# A nanobody interface with a PepSY-like YPEB domain protein

The starting design is a nanobody (VHH) that sits with all three CDR loops against its target, a peptidase propeptide and YPEB domain-containing protein. Everything said here about structures, contacts and outcomes comes from computational prediction, not measurement.

Target sequence: MVTLRISAVLFATALALSGTGTALAQGCLSPGEARQAVQNGEAISLSQVRGNLPGDVVSAQLCHGGGGLVYVVNVLGAGGKVERLQIDARSGAIAGR

Starting nanobody: EVQLVESGGGVVQPGGSLRLSCAASGFTVSSKPMYWYRQAAGIERELIASILRHGSTYYVDSVKGRFTISRDNSENTMYLQMNSLRAEDTGLYYCASPRRHPSLNFEKSYYWGQGTLVTVSS

Computed backbone of the complex, before any changes:
């Protein structure tokens, strides 16, 4: 009756998974939250962002910024250099602050 | 090379109207998003209106319903129609369009015009 040690370890690993979710929610929206923000008119769609940026968008995520929602975008520029931009999610403007 | 030239600024009484123009060269105004920024004395430039390539527009709350952004592809010009002007609309108005190689530095991310001054005073 001392074979219970494996079960306790599995419960500890389940608690660790909940911590990863909180790190993602702190500054950025989940995919579901991002879709809802676009549907509610709080943000322009990602396709509008892509269509209004020079270069190839490598990644994009809708996040909270100091002035409201922003897209944090990684763009592949000339020479293969990746540039990280913030795009105001309502106006489509490159955020200055 | 790309140039943006603003015009149409002036002195106007409260409640008056002005139309600003931004003549573009070196690109077609419909091929890129374009923006109007305003800078009052002692304040950083603030976005006031945008028009995206597909024609979607955005206005900050302080000008919504009073200002209209538009463009005319045949004249290669963007416009800002400013109605019901208020004293707080006084400032230097810039048009802007994104550079081909944007960066984290805000000023280096756009082409800018020289600005056109709008003064709203009685």
């Amino acid at each position: 009756m001392v074979t219970l040690r494996i079960s306790a370890v599995l419960f500890a690993t389940a608690l660790a998974l909940s911590g990863t979710g909180t790190a993602l929610a702190q500054g950025c929206l989940s995919p579901g939250e991002a879709r809802q923000a676009v549907q509610n008119g709080e943000a322009i769609s990602l396709s509008q962002v892509r269509g209004n940026l020079p270069g190839d968008v490598v990644s994009a995520q809708l996040c909270h910024g100091g002035g409201g929602l922003v897209y944090v975008v990684n763009v592949l520029g000339a020479g293969g250099k990746v540039e990280r931009l913030q795009i105001d999610a309502r106006s489509g403007a490159i955020a200055g602050r | 090379e790309v140039q943006l030239v603003e015009s149409g600024g002036g002195v106007v009484q409260p409640g008056g109207s002005l139309r600003l123009s931004c003549a573009a060269s070196g690109f077609t105004v419909s091929s890129k998003p374009m923006y109007w920024y305003r800078q009052a004395a002692g304040i950083e430039r603030e976005l006031i209106a945008s028009i995206l390539r597909h024609g979607s527009t955005y206005y900050v709350d302080s000008v919504k319903g009073r200002f209209t952004i538009s463009r005319d592809n045949s004249e290669n010009t963007m416009y800002l129609q400013m109605n019901s002007l208020r004293a707080e609309d006084t400032g230097l108005y810039y048009c802007a369009s994104p550079r081909r190689h944007p960066s984290l530095n805000f000023e280096k991310s756009y082409y800018w015009g020289q600005g056109t001054l709008v003064t709203v005073s009685s």

Numbering runs sequentially along each chain, not by an antibody scheme. In CDR1, Pro33 rests on target Asn52, and Tyr35 covers target Gly92 and Ala93. CDR2 meets the target's helical residues Gln48, Gly51 and Asn52 through Leu52, Arg53 and Ser56, while its Ser50 and Tyr58 hold the target loop at Arg90 and Ser91. CDR3 spreads more widely, with His101 on target Ala78, Pro102 on target Pro54 and Leu85, and Ser109 and Tyr110 on target Ile94.

Each mutant is made from, and compared with, the best design so far, called the template.

## The rim and the patch at target Gly92

The double mutant His54Ser/His101Ser scores below the starting design, which remains the template. Binder His54 has no stable partner beforehand, and His101 lies against target Ala78. With both rings replaced by small hydroxyl side chains, the nanobody cannot be placed reliably, and this mutant cannot tell us which mutation is responsible.

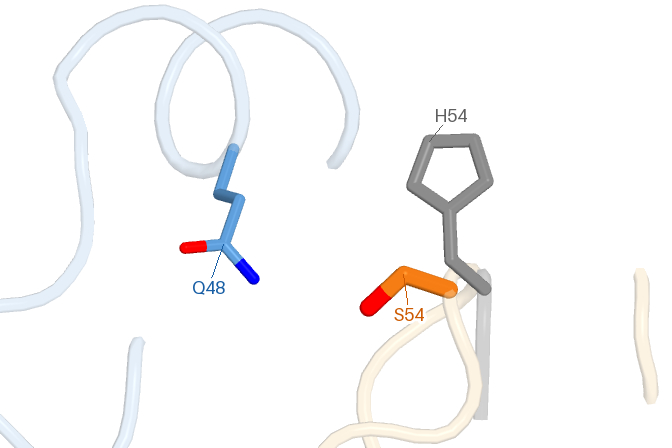
His54Ser beside target Gln48, with the old side chain in gray, the new one in orange and the target in blue. Each close-up shows one of several predicted models, with close polar atoms joined by dashes; the text counts only contacts that most of the models share.

Tyr35Phe, in CDR1, is superior by the score and becomes the template. The ring stays on target Gly92 and Ala93 but gives up its hydrogen bond to the Gly92 backbone. Elsewhere, binder Leu52 reaches target Ile44, and binder Ser109 eases off target Ile94. The hydroxyl's bond may not repay the cost of taking it out of water.

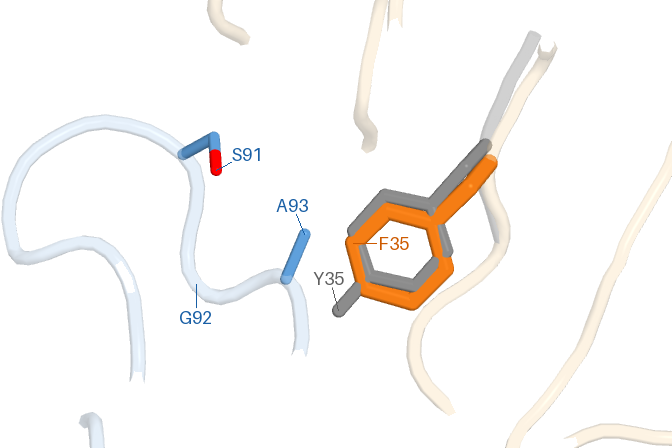
Tyr35Phe with target Ser91, Gly92 and Ala93.

Arg99Lys, in CDR3, scores level with the template and is not kept. Either side chain only grazes target Pro54, so exchanging one positive charge for another probably matters little. Binder His101 picks up target Gly77 while Leu52 loses target Ile44.

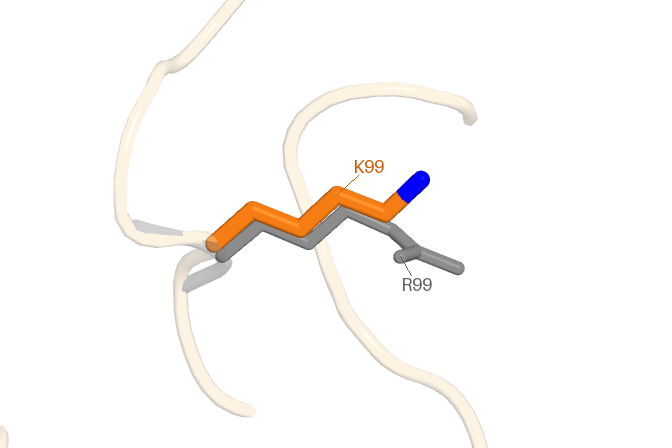
Arg99Lys, with no target residue near enough to be drawn.

Next door, Arg100Gly leaves the score essentially unchanged, and the template stands. The arginine brushes target Pro54 and Gly55, and glycine still brushes Pro54. That the whole side chain can go suggests it contributes little directly.

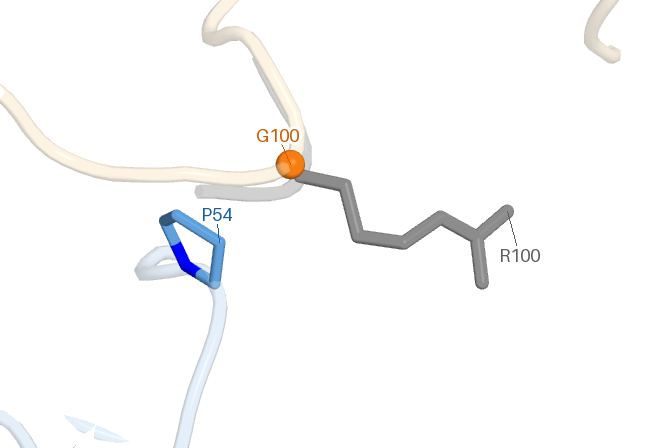
Arg100Gly next to target Pro54.

## The target's helix and strand

Pro33Val, in CDR1, is inferior by the score and is dropped. Valine keeps proline's contact with target Asn52 and adds a hydrogen bond to it through the backbone, which now has a free NH. Binder Arg53 also settles against target Gly51. However, binder Leu47 and Ser50 lose their packing on target Ala93 and Ser91, respectively, and those losses may outweigh the gains.

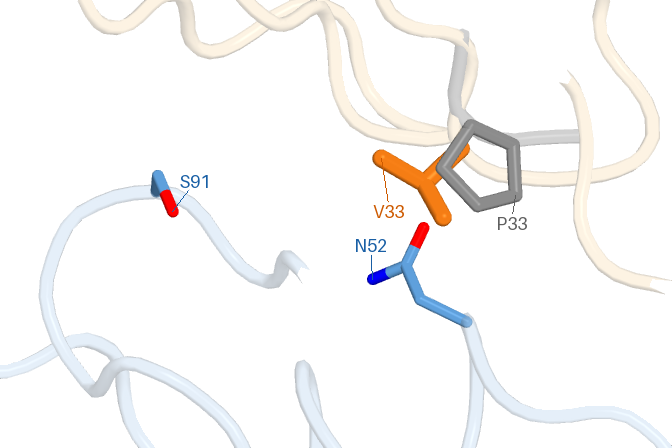
Pro33Val with target Asn52 and Ser91.

Leu52His, in CDR2, scores far below the template, so leucine stays. It fits against target Ile44 and Asn52, whereas the histidine mutant yields no dependable complex. A rigid, polar ring is presumably a poor substitute for an aliphatic side chain in this partly hydrophobic spot.

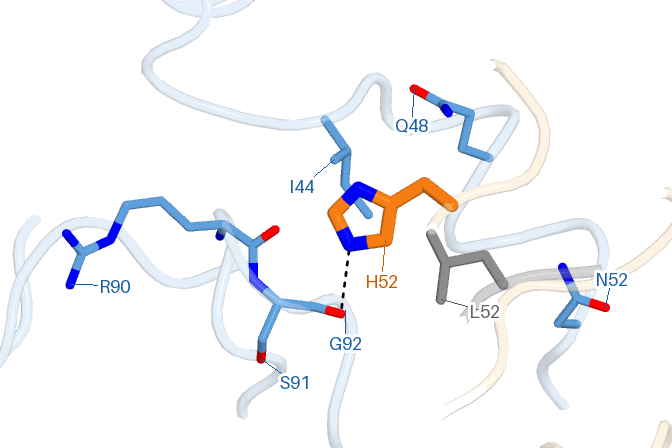
Leu52His among target Ile44, Gln48, Asn52, Arg90, Ser91 and Gly92.

Leu104Ala, in CDR3, scores above the template and is carried forward. In this template the leucine only skims target Glu83, Arg84 and Arg97, and alanine sits just as lightly by target Glu83, Arg84 and Leu85. Binder Leu52 loses target Ile44, so the contacts offer no clear explanation. Perhaps a large, greasy side chain is unhelpful among these charged neighbours.

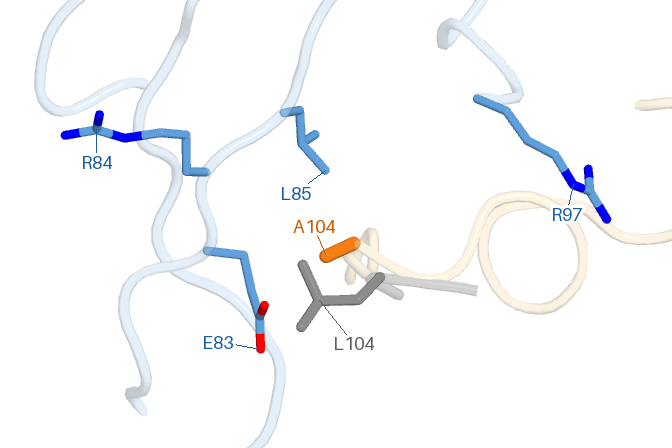
Leu104Ala with target Glu83, Arg84, Leu85 and Arg97.

## The target loop from Gly92 to Gly96

Phe35Ala is far inferior by the score and is discarded. It removes the CDR1 ring that covers target Gly92 and Ala93, and the prediction no longer settles on a pose. Such small target residues leave a flat stretch of backbone exposed, which a ring can cover and a methyl group probably cannot.

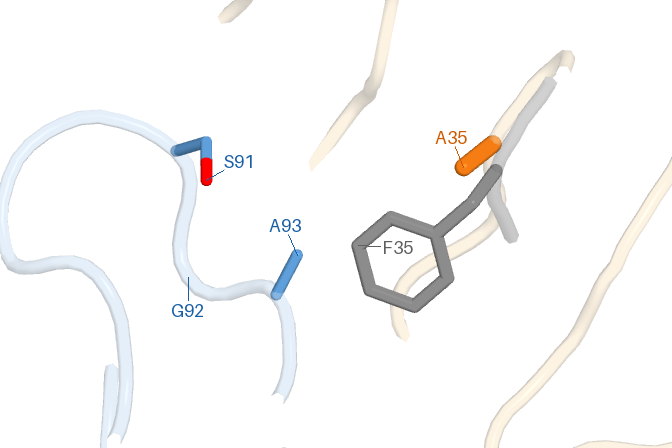
Phe35Ala opposite target Ser91, Gly92 and Ala93.

In CDR3, Tyr110Phe scores far below the template and is not retained. The ring still lies on target Ile94, but the hydrogen bond to that residue's backbone is gone, which is the likely cause. Compare binder position 35, where the same mutation is favorable: the worth of a tyrosine hydroxyl depends on its site.

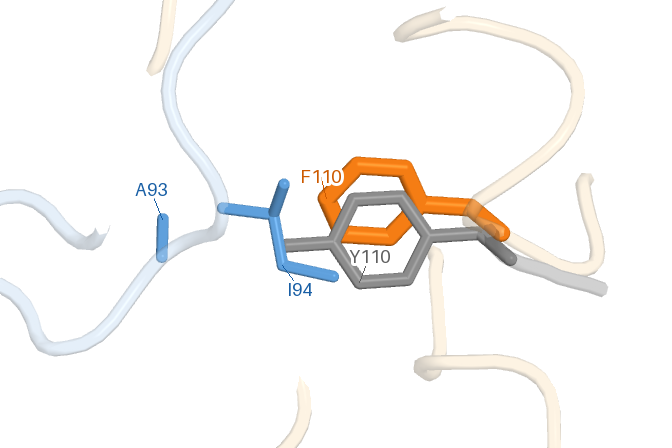
Tyr110Phe with target Ala93 and Ile94.

Pro98Met, near the start of CDR3, is superior by the score and gives the new template. Proline touches target Pro54, while methionine reaches target Leu53 and Ile94 instead, and binder Leu52 regains target Ile44. A long, flexible, nonpolar side chain seems useful for bridging these hydrophobic residues from separate target loops.

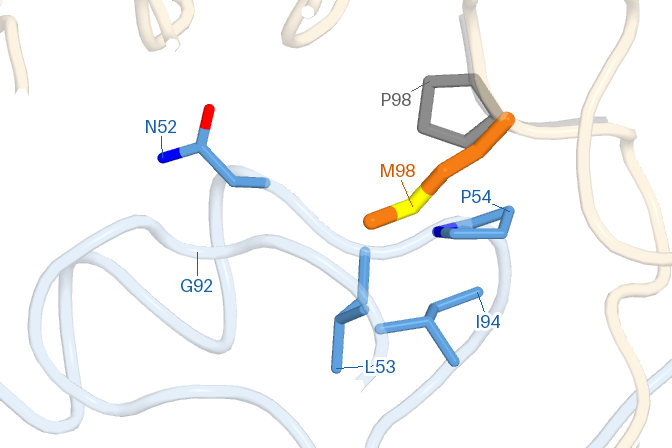
Pro98Met among target Asn52, Leu53, Pro54, Gly92 and Ile94.

Ser109Arg, also in CDR3, scores about the same as the template, which keeps its serine. Serine hardly meets target Ile94, whereas arginine lies against it and hydrogen-bonds to the target backbone at Ile94 and Gly96. Binder Met98 also gains target Pro54. The cost of ordering and desolvating an arginine may cancel these additions.

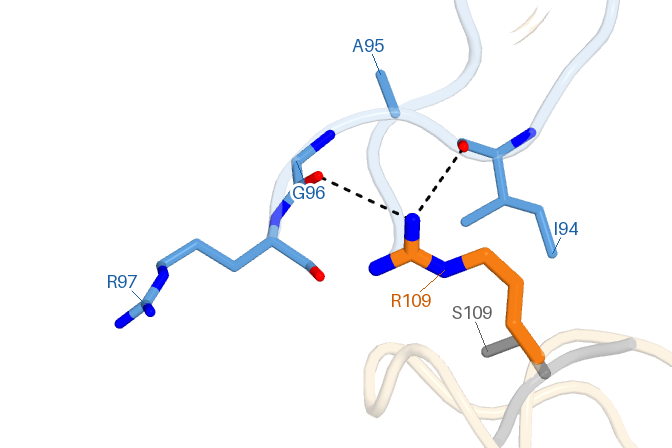
Ser109Arg alongside target Ile94, Ala95, Gly96 and Arg97.

The CDR3 pair Met98Tyr/Phe106Arg scores above the template, and both mutations are kept. Tyr98 retains target Leu53 and Ile94, adds target Pro54, and hydrogen-bonds to the target backbone at Gly92 and Ile94. Binder residue 106 moves from target Gly96 to Ile94, where binder Ser109 now packs too. Tyrosine's mix of nonpolar surface and hydrogen bonding is an attractive explanation, but the gain belongs to the pair.

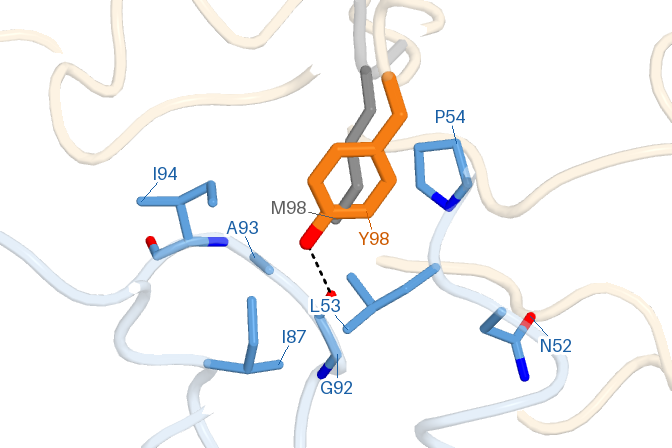
Met98Tyr with target Asn52, Leu53, Pro54, Ile87, Gly92, Ala93 and Ile94.

## Between target Asn52 and Ile94

Arg100Ser is inferior by the score and is set aside. Arginine's glancing contact with target Pro54 and Gly55 shrinks to Pro54 alone, and binder Tyr98 loses its hydrogen bond to the backbone of target Ile94. Since glycine is tolerated here in an earlier template, an indirect effect on CDR3 seems likelier than a need for arginine.

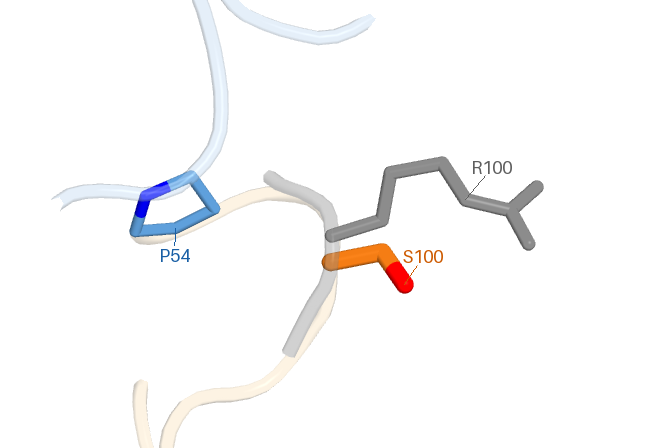
Arg100Ser beside target Pro54.

Back in CDR1, Pro33Ile scores above the template and replaces it. Isoleucine keeps target Asn52 and extends to target Gly92, while binder Leu52 gains target Gln48. Binder Ser50 loses its packing on target Ser91, as it does with valine. Isoleucine's extra carbon may make the difference by spanning the gap from helix to loop, which valine does not.

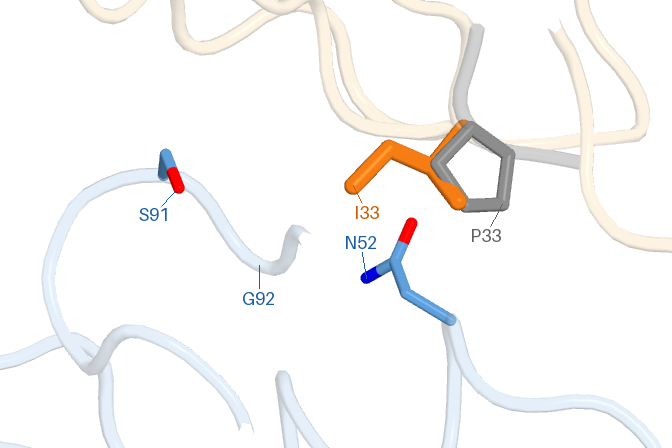
Pro33Ile with target Asn52, Ser91 and Gly92.

Tyr110Arg is far inferior by the score, and tyrosine stays. With its packing and backbone hydrogen bond at target Ile94 removed, no reliable pose emerges. Arginine can donate hydrogen bonds and phenylalanine supplies a ring, yet neither serves, suggesting that the site needs a hydroxyl held just where tyrosine holds it.

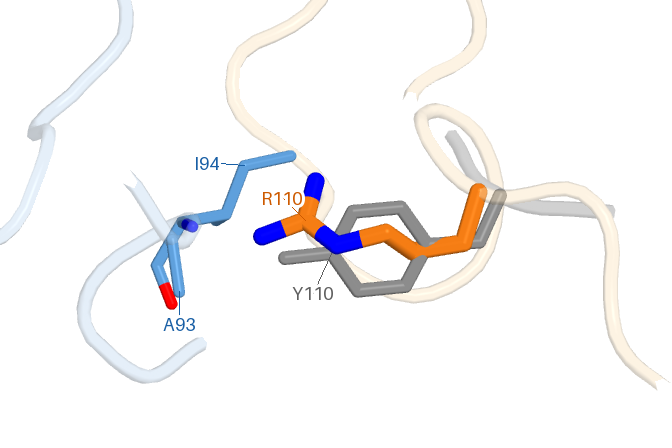
Tyr110Arg laid onto the template's pose, with target Ala93 and Ile94.

## CDR3 over target Pro54 and Ala78

Pro102Glu scores far below the template and is not adopted. Proline nestles against target Pro54 and Leu85, but glutamate finds no lasting partner. Although binder Tyr98 gains target Asn52, binder Leu52 loses it, and Arg53 loses its hydrogen bonds to target Gly51 and Asn52. Putting a charge on a nonpolar patch, loosening the loop, or both may unsettle the interface as far away as CDR2.

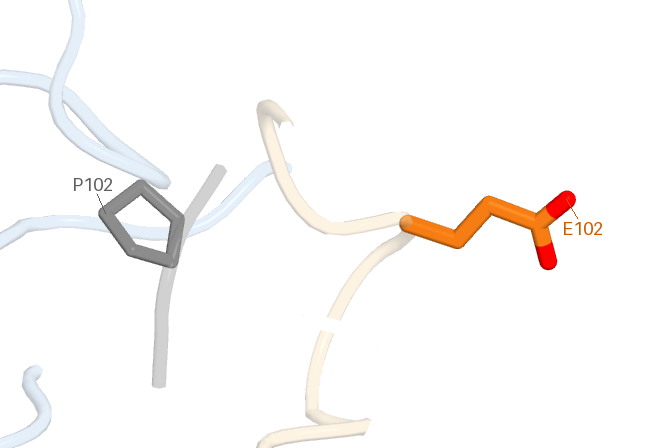
Pro102Glu with the template laid onto the mutant's pose, and no target residue near enough to be drawn.

With Tyr98Leu, the mutant is inferior by the score, and the template holds. Leucine keeps target Pro54 and Ile94 but loses target Leu53 and the hydrogen bonds to the Gly92 and Ile94 backbone. Binder His101 also loses its bond to target Ala78. Because Arg106 is unchanged, this supports a role for the tyrosine itself, probably through both reach and hydrogen bonding.

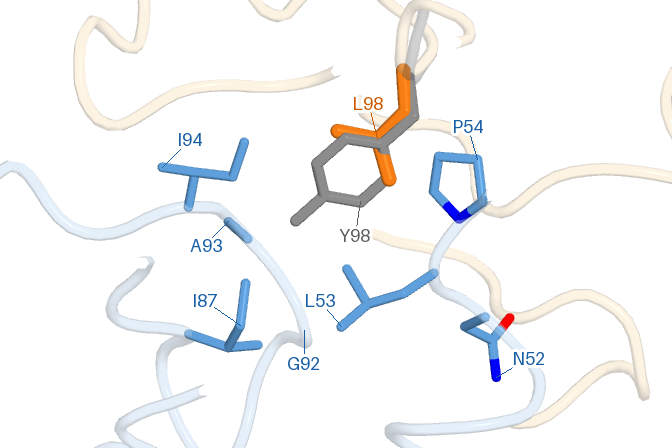
Tyr98Leu among target Asn52, Leu53, Pro54, Ile87, Gly92, Ala93 and Ile94.

His101Ser, now on its own, scores on a par with the template and is not kept. Histidine lies on target Gly77 and Ala78 and bonds to the Ala78 backbone. Serine merely grazes both, while binder Ser50 recovers its packing on target Ser91. This hints that His54Ser is the costly half of His54Ser/His101Ser, although the templates differ.

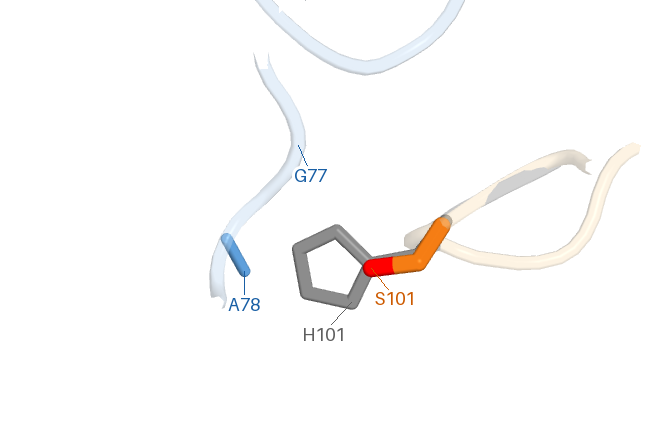
His101Ser with target Gly77 and Ala78.

Arg100Met makes no appreciable difference to the score, so arginine remains. Methionine skims target Pro54 and Gly55 just as arginine does, again suggesting that the positive charge is dispensable.

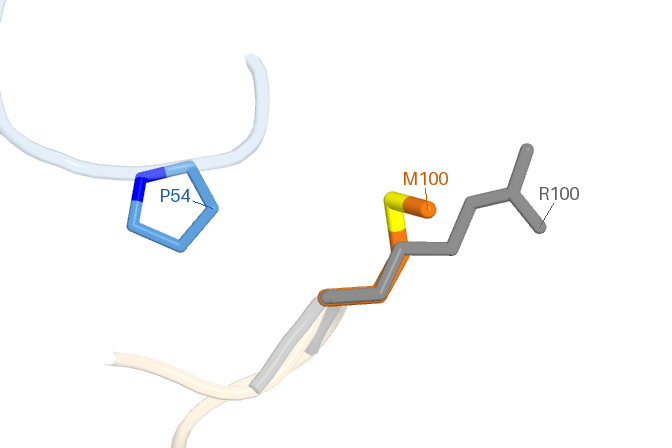
Arg100Met near target Pro54.

## The whole interface

The best design overall carries Pro33Ile/Tyr35Phe/Pro98Tyr/Leu104Ala/Phe106Arg. It scores far above the starting design, and its interface is predicted with confidence.

Final nanobody: EVQLVESGGGVVQPGGSLRLSCAASGFTVSSKIMFWYRQAAGIERELIASILRHGSTYYVDSVKGRFTISRDNSENTMYLQMNSLRAEDTGLYYCASYRRHPSANREKSYYWGQGTLVTVSS

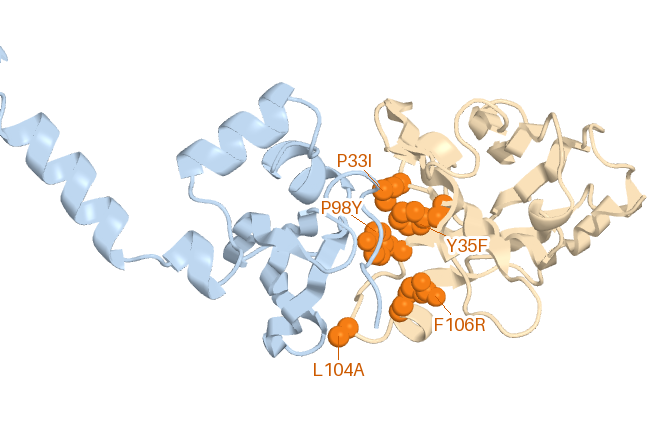
The final complex, with the target in pale blue, the nanobody in pale orange and side chains that differ from the start as orange spheres.

The predictions favor a binder that covers the target's Gly92 to Ile94 loop and links it to the stretch from Asn52 to Pro54. On the binder, that means an aromatic ring at 35, preferably phenylalanine, and isoleucine rather than proline or valine at 33. It also means tyrosines at 98 and 110, which combine packing with hydrogen bonds to the target backbone. Binder Leu52 and Pro102 supply the flanking nonpolar contacts. Binder His54, which bonds to target Gln48 in the final model, and Arg106 are reasonable to keep, though neither is tested alone.

At the binder's edge, alanine is preferred to leucine at 104. Positions 99, 101 and 109 tolerate the single mutations tried without benefit, and 100 accepts glycine or methionine but fares worse with serine. For predicted binding, the changes most to avoid are a polar ring at 52, a negative charge in place of Pro102, removal of the ring at 35, and loss of the tyrosine at 110, even of its hydroxyl alone.